# Mutating a minibinder against an Arthrobacter RNA ligase family protein

The target is a 2'-5' RNA ligase family protein from Arthrobacter, and the binder is an 82-residue minibinder. All structures and binding effects here are computed predictions, not experimental measurements.

Target sequence, possibly one domain of the protein: MDAFVVVVFVRPVDPGLVFESSRWPLHITLARFDSAEPLEQFAGRIGPAVESGLGYTVTVGEDDFFGRNGRVHVSLVEPDDRLQGLHERLLDALGPAIHLLSPHHTRSRFRPHISHTVGRLDPGDEVAVRQVSLVDMRPGGDHRFRKVLAVWPQAG

Starting binder: NEKYNAKEYSIEELRSALEANLRALKEYNEEHPGSKTAKRLIKIFTDLLSMTDEEIYAKFDKLADLYDEVWTVVFGDSIYAT

In silico complex, binder last:
């Protein structure tokens, strides 16, 4: 069973990008799941669901601390109905064949944020929602790395 | 609205998440048979899957920390850092 994350990177990326798990480029996570389906099947459902939901900016809000003992320092993203809709349409398109690895923060409990990984953004900064990326959490079976498998840019 | 809404999360979705995490832990444990953390979490998730639907719903908010622990063991980082 392979694990995947669908994200909006703050800076657009190309398919094939490989990075270490500790050095994620800044991003907003939309979904975390595993699937036994061939990549082509579930990825084929992502593009149509997300490509029409791009082309706007969201605003970085205040800091917060997530996880056990507040160990993950993040910037919250200010609530935005377009980003919420993108998240929900993505989950709908992925459908019942996938398994959410953490349903706790999905749909009405969606809390978009940008973890402080290789840097950070400041309150009031804007993030362009211009492309959605699919990331393999264990490329070649190696959890130390992540690989961008597919990117869906804003149409035209 | 921060209140839990049982209608928003079906028991099938919750059990699917528990099963997915248990599967990931078992795969990790096969690759890392010395991991005491993976074995502890395997027992925890096995017990959770034996609970009634009502018991699982009652523990929903506590599950978030467990998912984060699994993510950290299996993928090397907090789920919130992903």
């Amino acid at each position: 069973m392979d694990a995947f994350v669908v994200v909006v990177f703050v800076r657009p990326v190309d398919p094939g990008l490989v990075f270490e798990s500790s050095r994620w480029p800044l991003h907003i996570t939309l979904a975390r799941f595993d699937s036994a389906e061939p990549l082509e099947q579930f990825a084929g459902r992502i593009g149509p669901a997300v490509e029409s939901g791009l082309g706007y900016t969201v605003t970085v809000g205040e800091d917060d601390f997530f996880g056990r003992n507040g160990r993950v320092h993040v910037s919250l993203v200010e609530p935005d109905d377009r980003l919420q809709g993108l998240h929900e349409r993505l989950l709908d398109a992925l459908g019942p064949a996938i398994h959410l690895l953490s349903p706790h923060h999905t749909r009405s409990r969606f809390r978009p944020h940008i973890s402080h990984t290789v840097g950070r953004l400041d309150p009031g900064d804007e993030v362009a929602v211009r492309q959605v990326s699919l990331v393999d959490m264990r490329p070649g079976g190696d959890h130390r790395f992540r690989k961008v498998l597919a990117v869906w840019p804003q149409a035209g | 609205n921060e209140k839990y809404n049982a209608k928003e999360y079906s028991i099938e979705e919750l059990r699917s998440a528990l099963e997915a995490n248990l599967r990931a832990l078992k795969e990790y444990n096969e690759e890392h048979p010395g991991s005491k953390t993976a074995k502890r979490l395997i027992k925890i998730f096995t017990d959770l899957l034996s609970m009634t639907d009502e018991e699982i719903y009652a523990k929903f908010d506590k599950l978030a920390d467990l998912y984060d622990e699994v993510w950290t063991v299996v993928f090397g980082d907090s789920i919130y850092a992903t």

The binder leans on the target mainly with its first and third helices and its C-terminal tail. Helix 1 lies along the target loop around H99 to P103. Helix 3 meets that loop too, and forms salt bridges with target R68 and R71. The tail reaches toward the target's strands, making backbone hydrogen bonds to T29, R32, H113 and S115.

Each design below mutates the best binder so far, called the parent, and is compared with it.

## Design 1: K3R

Binder K3, in the N-terminal loop, only grazes target R109. It seems from the prediction that the K3R variant binds about as strongly as the parent, so K3 stays. Arginine grazes the same residue, and exchanging positive side chains at such a marginal contact probably changes little.

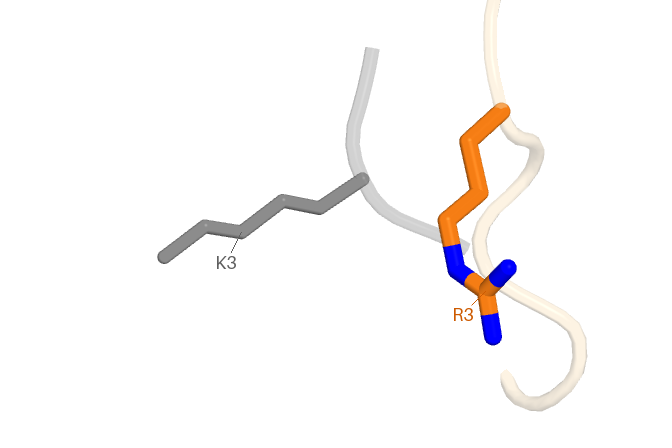
K3R with the old binder laid onto the new pose, old side chain gray and new orange; target residues, blue in close-ups, are too distant to appear here. Throughout, dashed lines are the polar contacts of just the one model drawn; some don't hold up in repeat predictions, and the text doesn't count them.

## Design 2: W71V

Binder W71, on helix 3, rests against target R32, L101 and M137. The W71V variant's predicted grip is looser than before, and it is dropped.

Valine reaches only R32. Binder I79 also loses its hold on that arginine, although binder S16 gains a hydrogen bond to target H99. Valine is probably too short to fill the space the ring occupied.

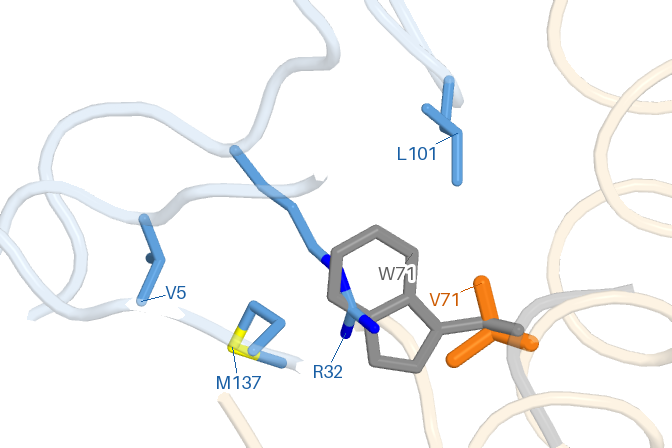
W71V with target V5, R32, L101 and M137.

## Design 3: Y80I

In the binder's tail, Y80 nestles against target F66, G67, V72 and H105, with backbone hydrogen bonds to H113 and S115. The Y80I variant is predicted to bind less tightly than the parent, so Y80 stays.

Isoleucine merely brushes target T29, V72 and S115. Binder D68 loses its salt bridge to target R71, and binder I79 lets go of target R32. New polar contacts on helix 1 apparently cannot make up for a poorly seated tail.

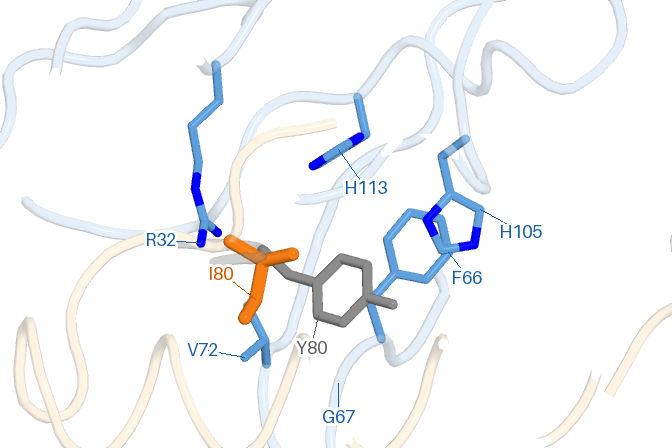
Y80I with target R32, F66, G67, V72, H105 and H113.

## Design 4: E8D/W71Y

Binder E8 hydrogen-bonds to target S108, while binder W71 lies against target R32, L101 and M137. Together, the mutations greatly boost predicted affinity, and this design becomes the parent.

D8 makes a backbone hydrogen bond to target R109. Y71 still meets target R32 and M137 and adds a hydrogen bond to R32. Elsewhere, binder E13 gains a salt bridge to target R109 and binder A20 and N21 settle against target L101, while some contacts with target D34 and H104 disappear. A ring with a polar tip plausibly suits a site shared by methionine and arginine, but neither mutation is tested alone, so the credit cannot be divided.

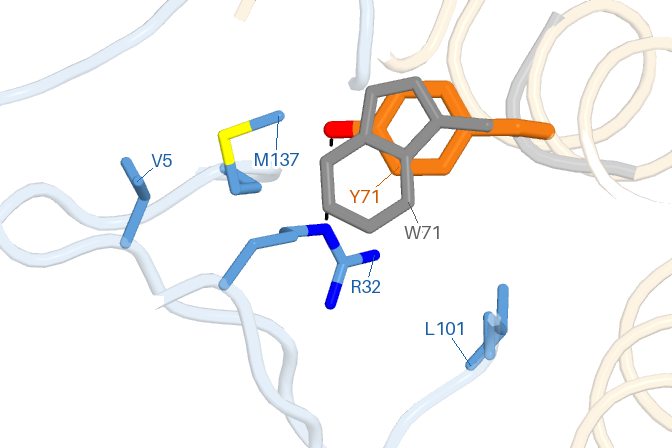
W71Y with target V5, R32, L101 and M137.

## Design 5: D77E

Binder D77, in the loop after helix 3, has only a faint contact with target S21. The D77E variant seems, as modelled, to bind more strongly than the parent, and it is carried forward.

Glutamate forms a hydrogen bond to target W24 and a salt bridge with R146. Binder T82 adds a backbone hydrogen bond to target H27, while binder N21 and Y71 lose some packing. The extra methylene likely brings the same charge within reach of new partners.

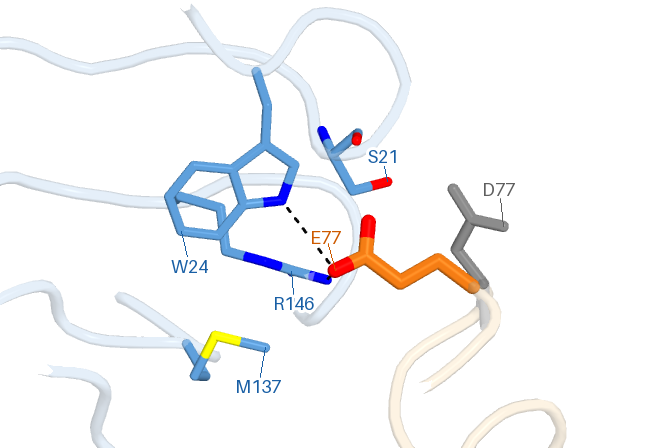
D77E with target S21, W24, M137 and R146.

## Design 6: S16F

Binder S16, on helix 1, skims target L100. The S16F variant's computed grip is about as tight as before, and the parent stands.

The ring lies against target H99 and L100, and binder N21 and R23 gain contacts along the same loop. The contacts do not explain why this brings no clear benefit.

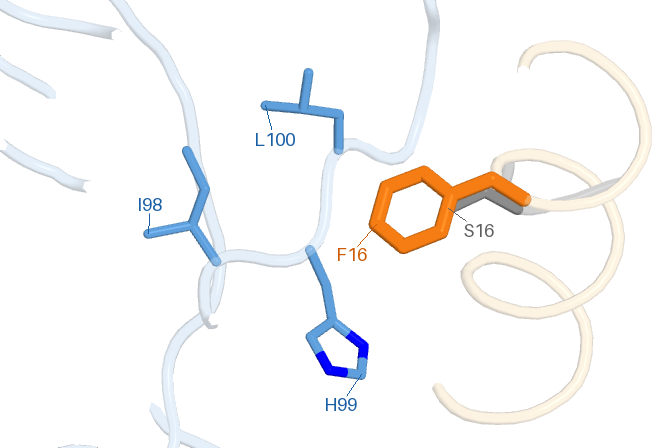
S16F with target I98, H99 and L100.

## Design 7: A20L

One turn along helix 1, binder A20 sits against target L101. The A20L variant is predicted to bind far less tightly than the parent and is discarded.

Leucine touches target H99, L100 and L101. Binder R23 loses target M1, while new contacts appear on helix 3 and the tail. Contacts alone do not account for the drop, though a larger side chain may disturb the close approach of helix to loop.

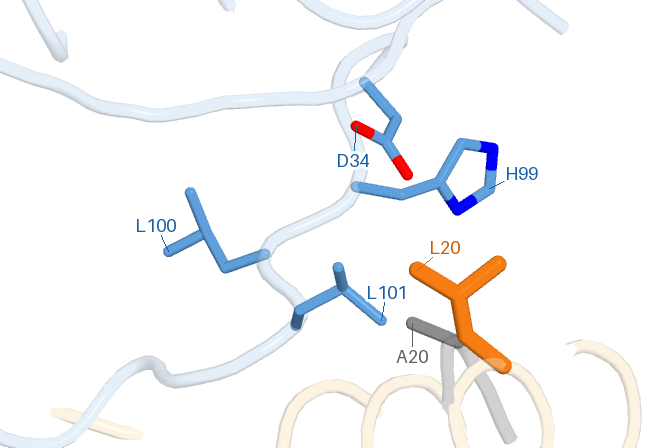
A20L with target D34, H99, L100 and L101.

## Design 8: A64F

In the parent, A64 on binder helix 3 scarcely reaches target H104. The A64F mutation raises predicted affinity and joins the parent.

Phenylalanine covers target P103 and H104, whose rings are good partners for an aromatic side chain, so it probably fills useful space. The surroundings adjust too: binder E2 gains target H105 and R111, and binder E13 gains target P103, while binder Y4 and Y67 give up target H105 and H104, respectively.

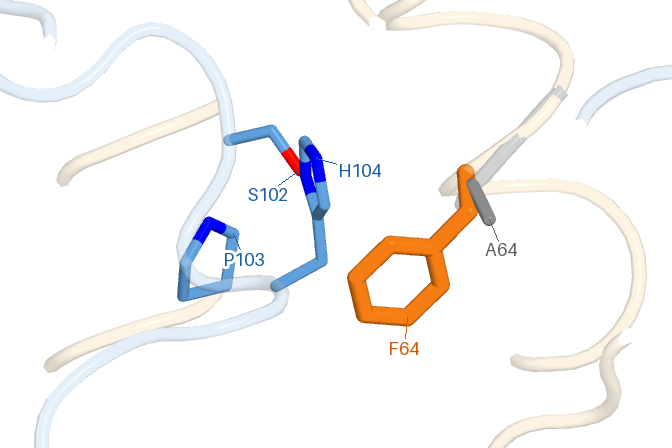
A64F with target S102, P103 and H104.

## Design 9: E31Q

Binder E31, on helix 1, forms a salt bridge with target R138. It seems from the model that the E31Q variant binds about as strongly as the parent, which is retained.

Glutamine finds no lasting partner, and binder F75 slips off target L101. The salt bridge appears to contribute little, perhaps because water competes for both charges.

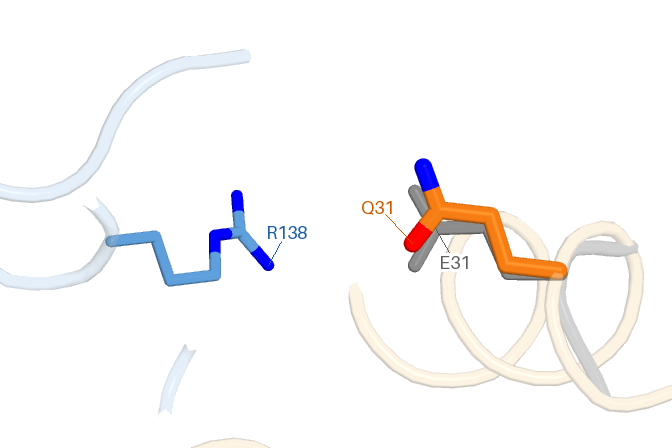
E31Q with target R138.

## Design 10: D68L

Binder D68, on helix 3, pairs its charge with target R71. The D68L variant's predicted grip is far looser than before, so D68 stays.

The variant cannot be placed reliably on the target, which leaves its contacts unknown. A reasonable guess is that a greasy side chain deprives the arginine of an important charged partner.

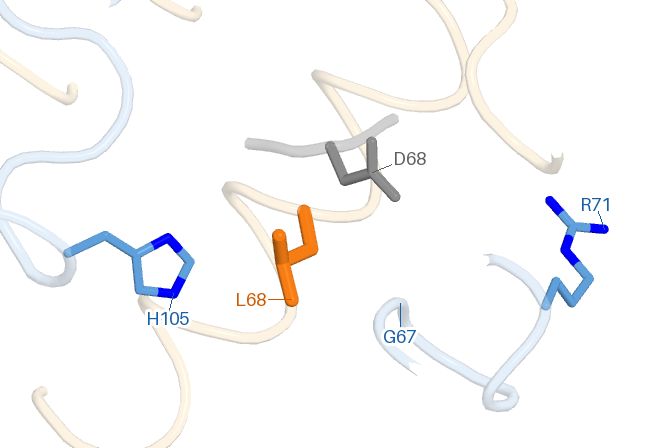
D68L with target G67, R71 and H105.

## Design 11: N1Q

Binder N1 rests on target N69 and hydrogen-bonds to the backbone of G70. The N1Q variant is expected to bind about as tightly as the parent and is not kept.

Glutamine still touches target N69, with its hydrogen bond moved to the backbone of G67. One amide apparently serves as well as the other.

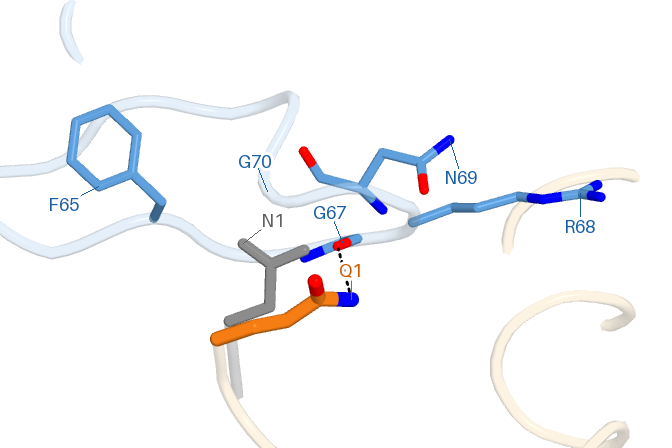
N1Q with target F65, G67, R68, N69 and G70.

## Design 12: T72I

Binder T72, on helix 3, hydrogen-bonds to target R71. The T72I mutation leaves predicted affinity about the same, and the parent is unchanged.

Isoleucine has no hydroxyl and only brushes that arginine. Binder E27 also loses its hydrogen bond to the backbone of target M1. The threonine's bond looks dispensable, possibly because binder D68 still pairs with target R71.

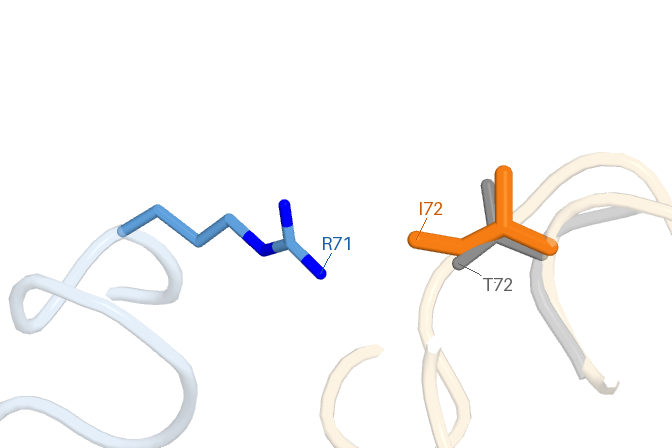
T72I with target R71.

## Design 13: A17M/R23K

On binder helix 1, A17 lightly touches target L100 through P103, and R23 lies against target M1 and H99. The A17M/R23K variant seems, by prediction, to bind far less strongly than the parent, and neither mutation is kept.

Methionine presses on target P103, while lysine hardly reaches M1. Binder E13, E27 and Y71 lose contacts, though Y9 and Y80 gain hydrogen bonds. Crowding at position 17, lost packing at 23, or both could be responsible.

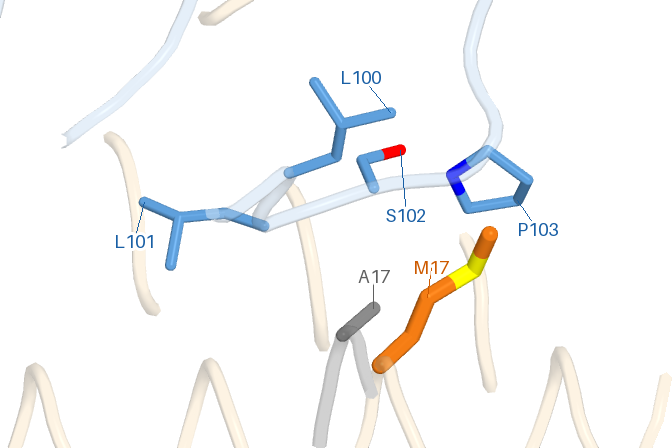
A17M with target L100, L101, S102 and P103.

## Design 14: S78Q

Binder S78, in the tail, makes glancing contact with target R71 and V72. The S78Q variant's modelled grip is much looser than before, so serine stays.

The binder adopts a different pose, with glutamine weakly touching target S21, S22, W24 and R146. The tail may need a small residue here to sit as it does in the parent, but the changed pose makes a local explanation uncertain.

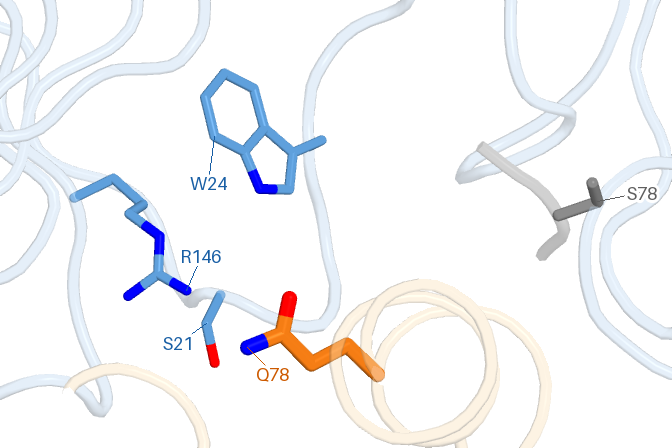
S78Q with target S21, W24 and R146, the old binder laid onto the new pose.

## Design 15: N1L

Binder N1, which touches target N69 and bonds to the backbone of G70, now becomes leucine. The variant is predicted to bind about as tightly as the parent, which remains in place.

Leucine loses the hydrogen bond and just skims target F65, G67, N69 and G70. Together with N1Q, this suggests that the first side chain matters little.

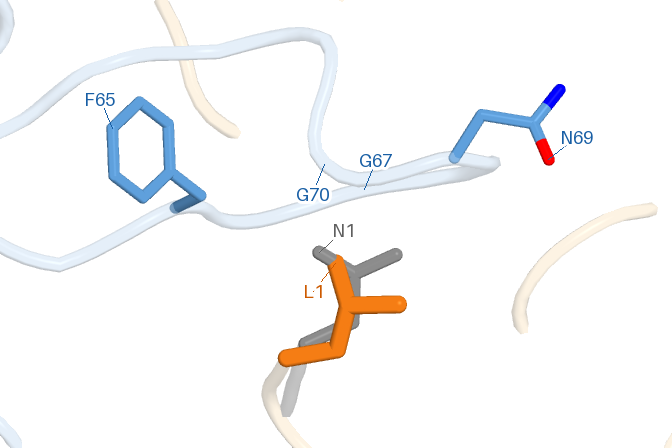
N1L with target F65, G67, N69 and G70.

## Design 16: R23L/Y80L

Binder R23 contacts target M1 and H99. Binder Y80 sits among target F66, G67, V72, H104 and H105, with a backbone hydrogen bond to S115. The pair of mutations severely compromises predicted affinity and is dropped.

L23 keeps only target M1. L80 loses target G67 and H105, even as the tail gains backbone hydrogen bonds. Design 3 suggests that an aliphatic side chain replaces this tyrosine poorly, but R23L may share the blame.

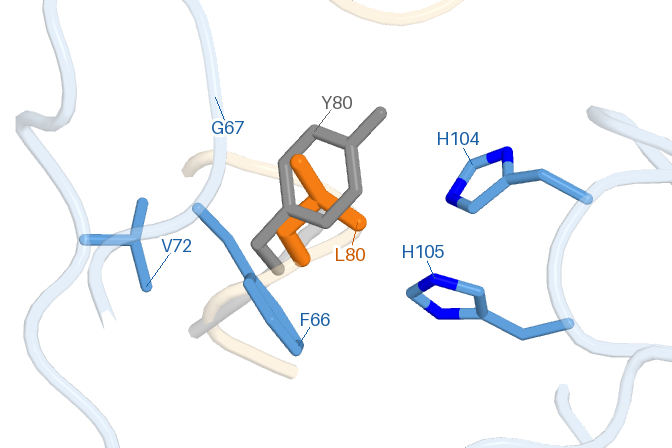
Y80L with target F66, G67, V72, H104 and H105.

## Design 17: A81Y

Binder A81 sits loosely near target W24, H27, V72, S115 and T117. In the prediction, the A81Y variant seems to bind about as strongly as the parent, so alanine stays.

Tyrosine lies against target W24 and T117 and hydrogen-bonds to the backbone of S22. There appears to be room for a ring, though why it brings no gain is unclear.

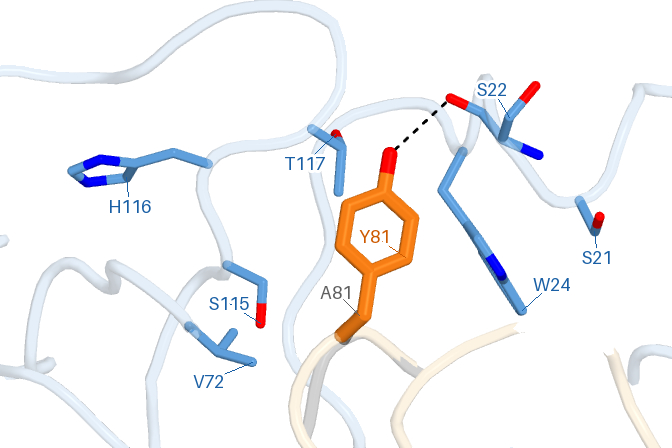
A81Y with target S21, S22, W24, V72, S115, H116 and T117.

## Design 18: E13L/A17G

Binder E13 rests on target P103 and forms a salt bridge with R109, while binder A17 grazes target L100 through P103. The E13L/A17G variant's computed grip is far looser than before, and it is discarded.

Leucine keeps target P103 but cannot form the salt bridge, and glycine only skims target L100 and L101. Binder N1, D65 and I79 lose contacts too. The missing charge could matter, as could glycine's tendency to destabilize helices, and this design cannot separate them.

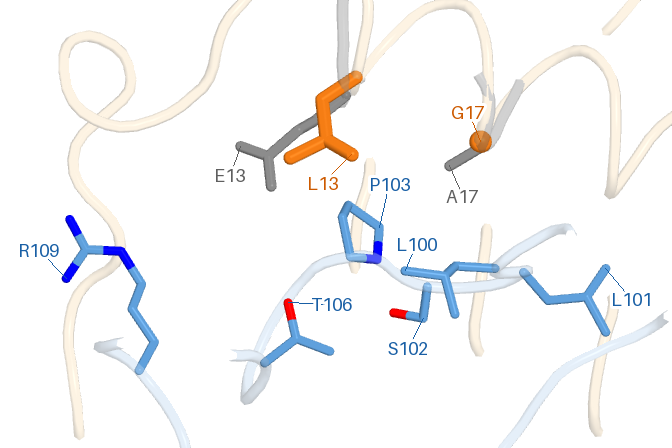
E13L/A17G with target L100, L101, S102, P103, T106 and R109.

## What this target wants

The best binder is design 8, which carries E8D/A64F/W71Y/D77E. It is predicted to bind far better than the start, with a confidently modelled interface.

Final binder: NEKYNAKDYSIEELRSALEANLRALKEYNEEHPGSKTAKRLIKIFTDLLSMTDEEIYAKFDKLFDLYDEVYTVVFGESIYAT

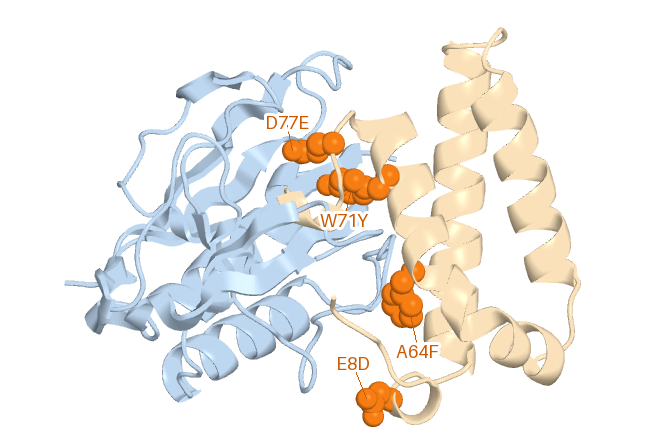
The whole final complex, with the target pale blue, the binder pale orange and the side chains that differ from the start as orange spheres.

The predictions favor aromatic side chains at binder positions 64, 71 and 80: phenylalanine against target P103 and H104, a ring beside target R32 and L101, and tyrosine among target F66, V72 and H105. At 71, tyrosine is supported only in combination with E8D. They also favor well-placed acids, with binder D68 facing target R71 and binder E77 reaching target W24 and R146.

Along helix 1, the predictions favor keeping A20 small. Keeping binder E13, A17 and R23 also looks prudent, though that evidence comes from paired mutations. Binder positions 1, 3, 16, 31, 72 and 81 tolerate the substitutions tried without a clear gain.

The binder changes to avoid, on these predictions, are aliphatic replacements for the rings at 71 and 80, a hydrophobic residue at 68, and extra bulk at 20 or 78. Added contacts alone are a poor guide: larger side chains touch more of the target at 16, 20, 64 and 81, yet among these only the one at 64 improves predicted binding.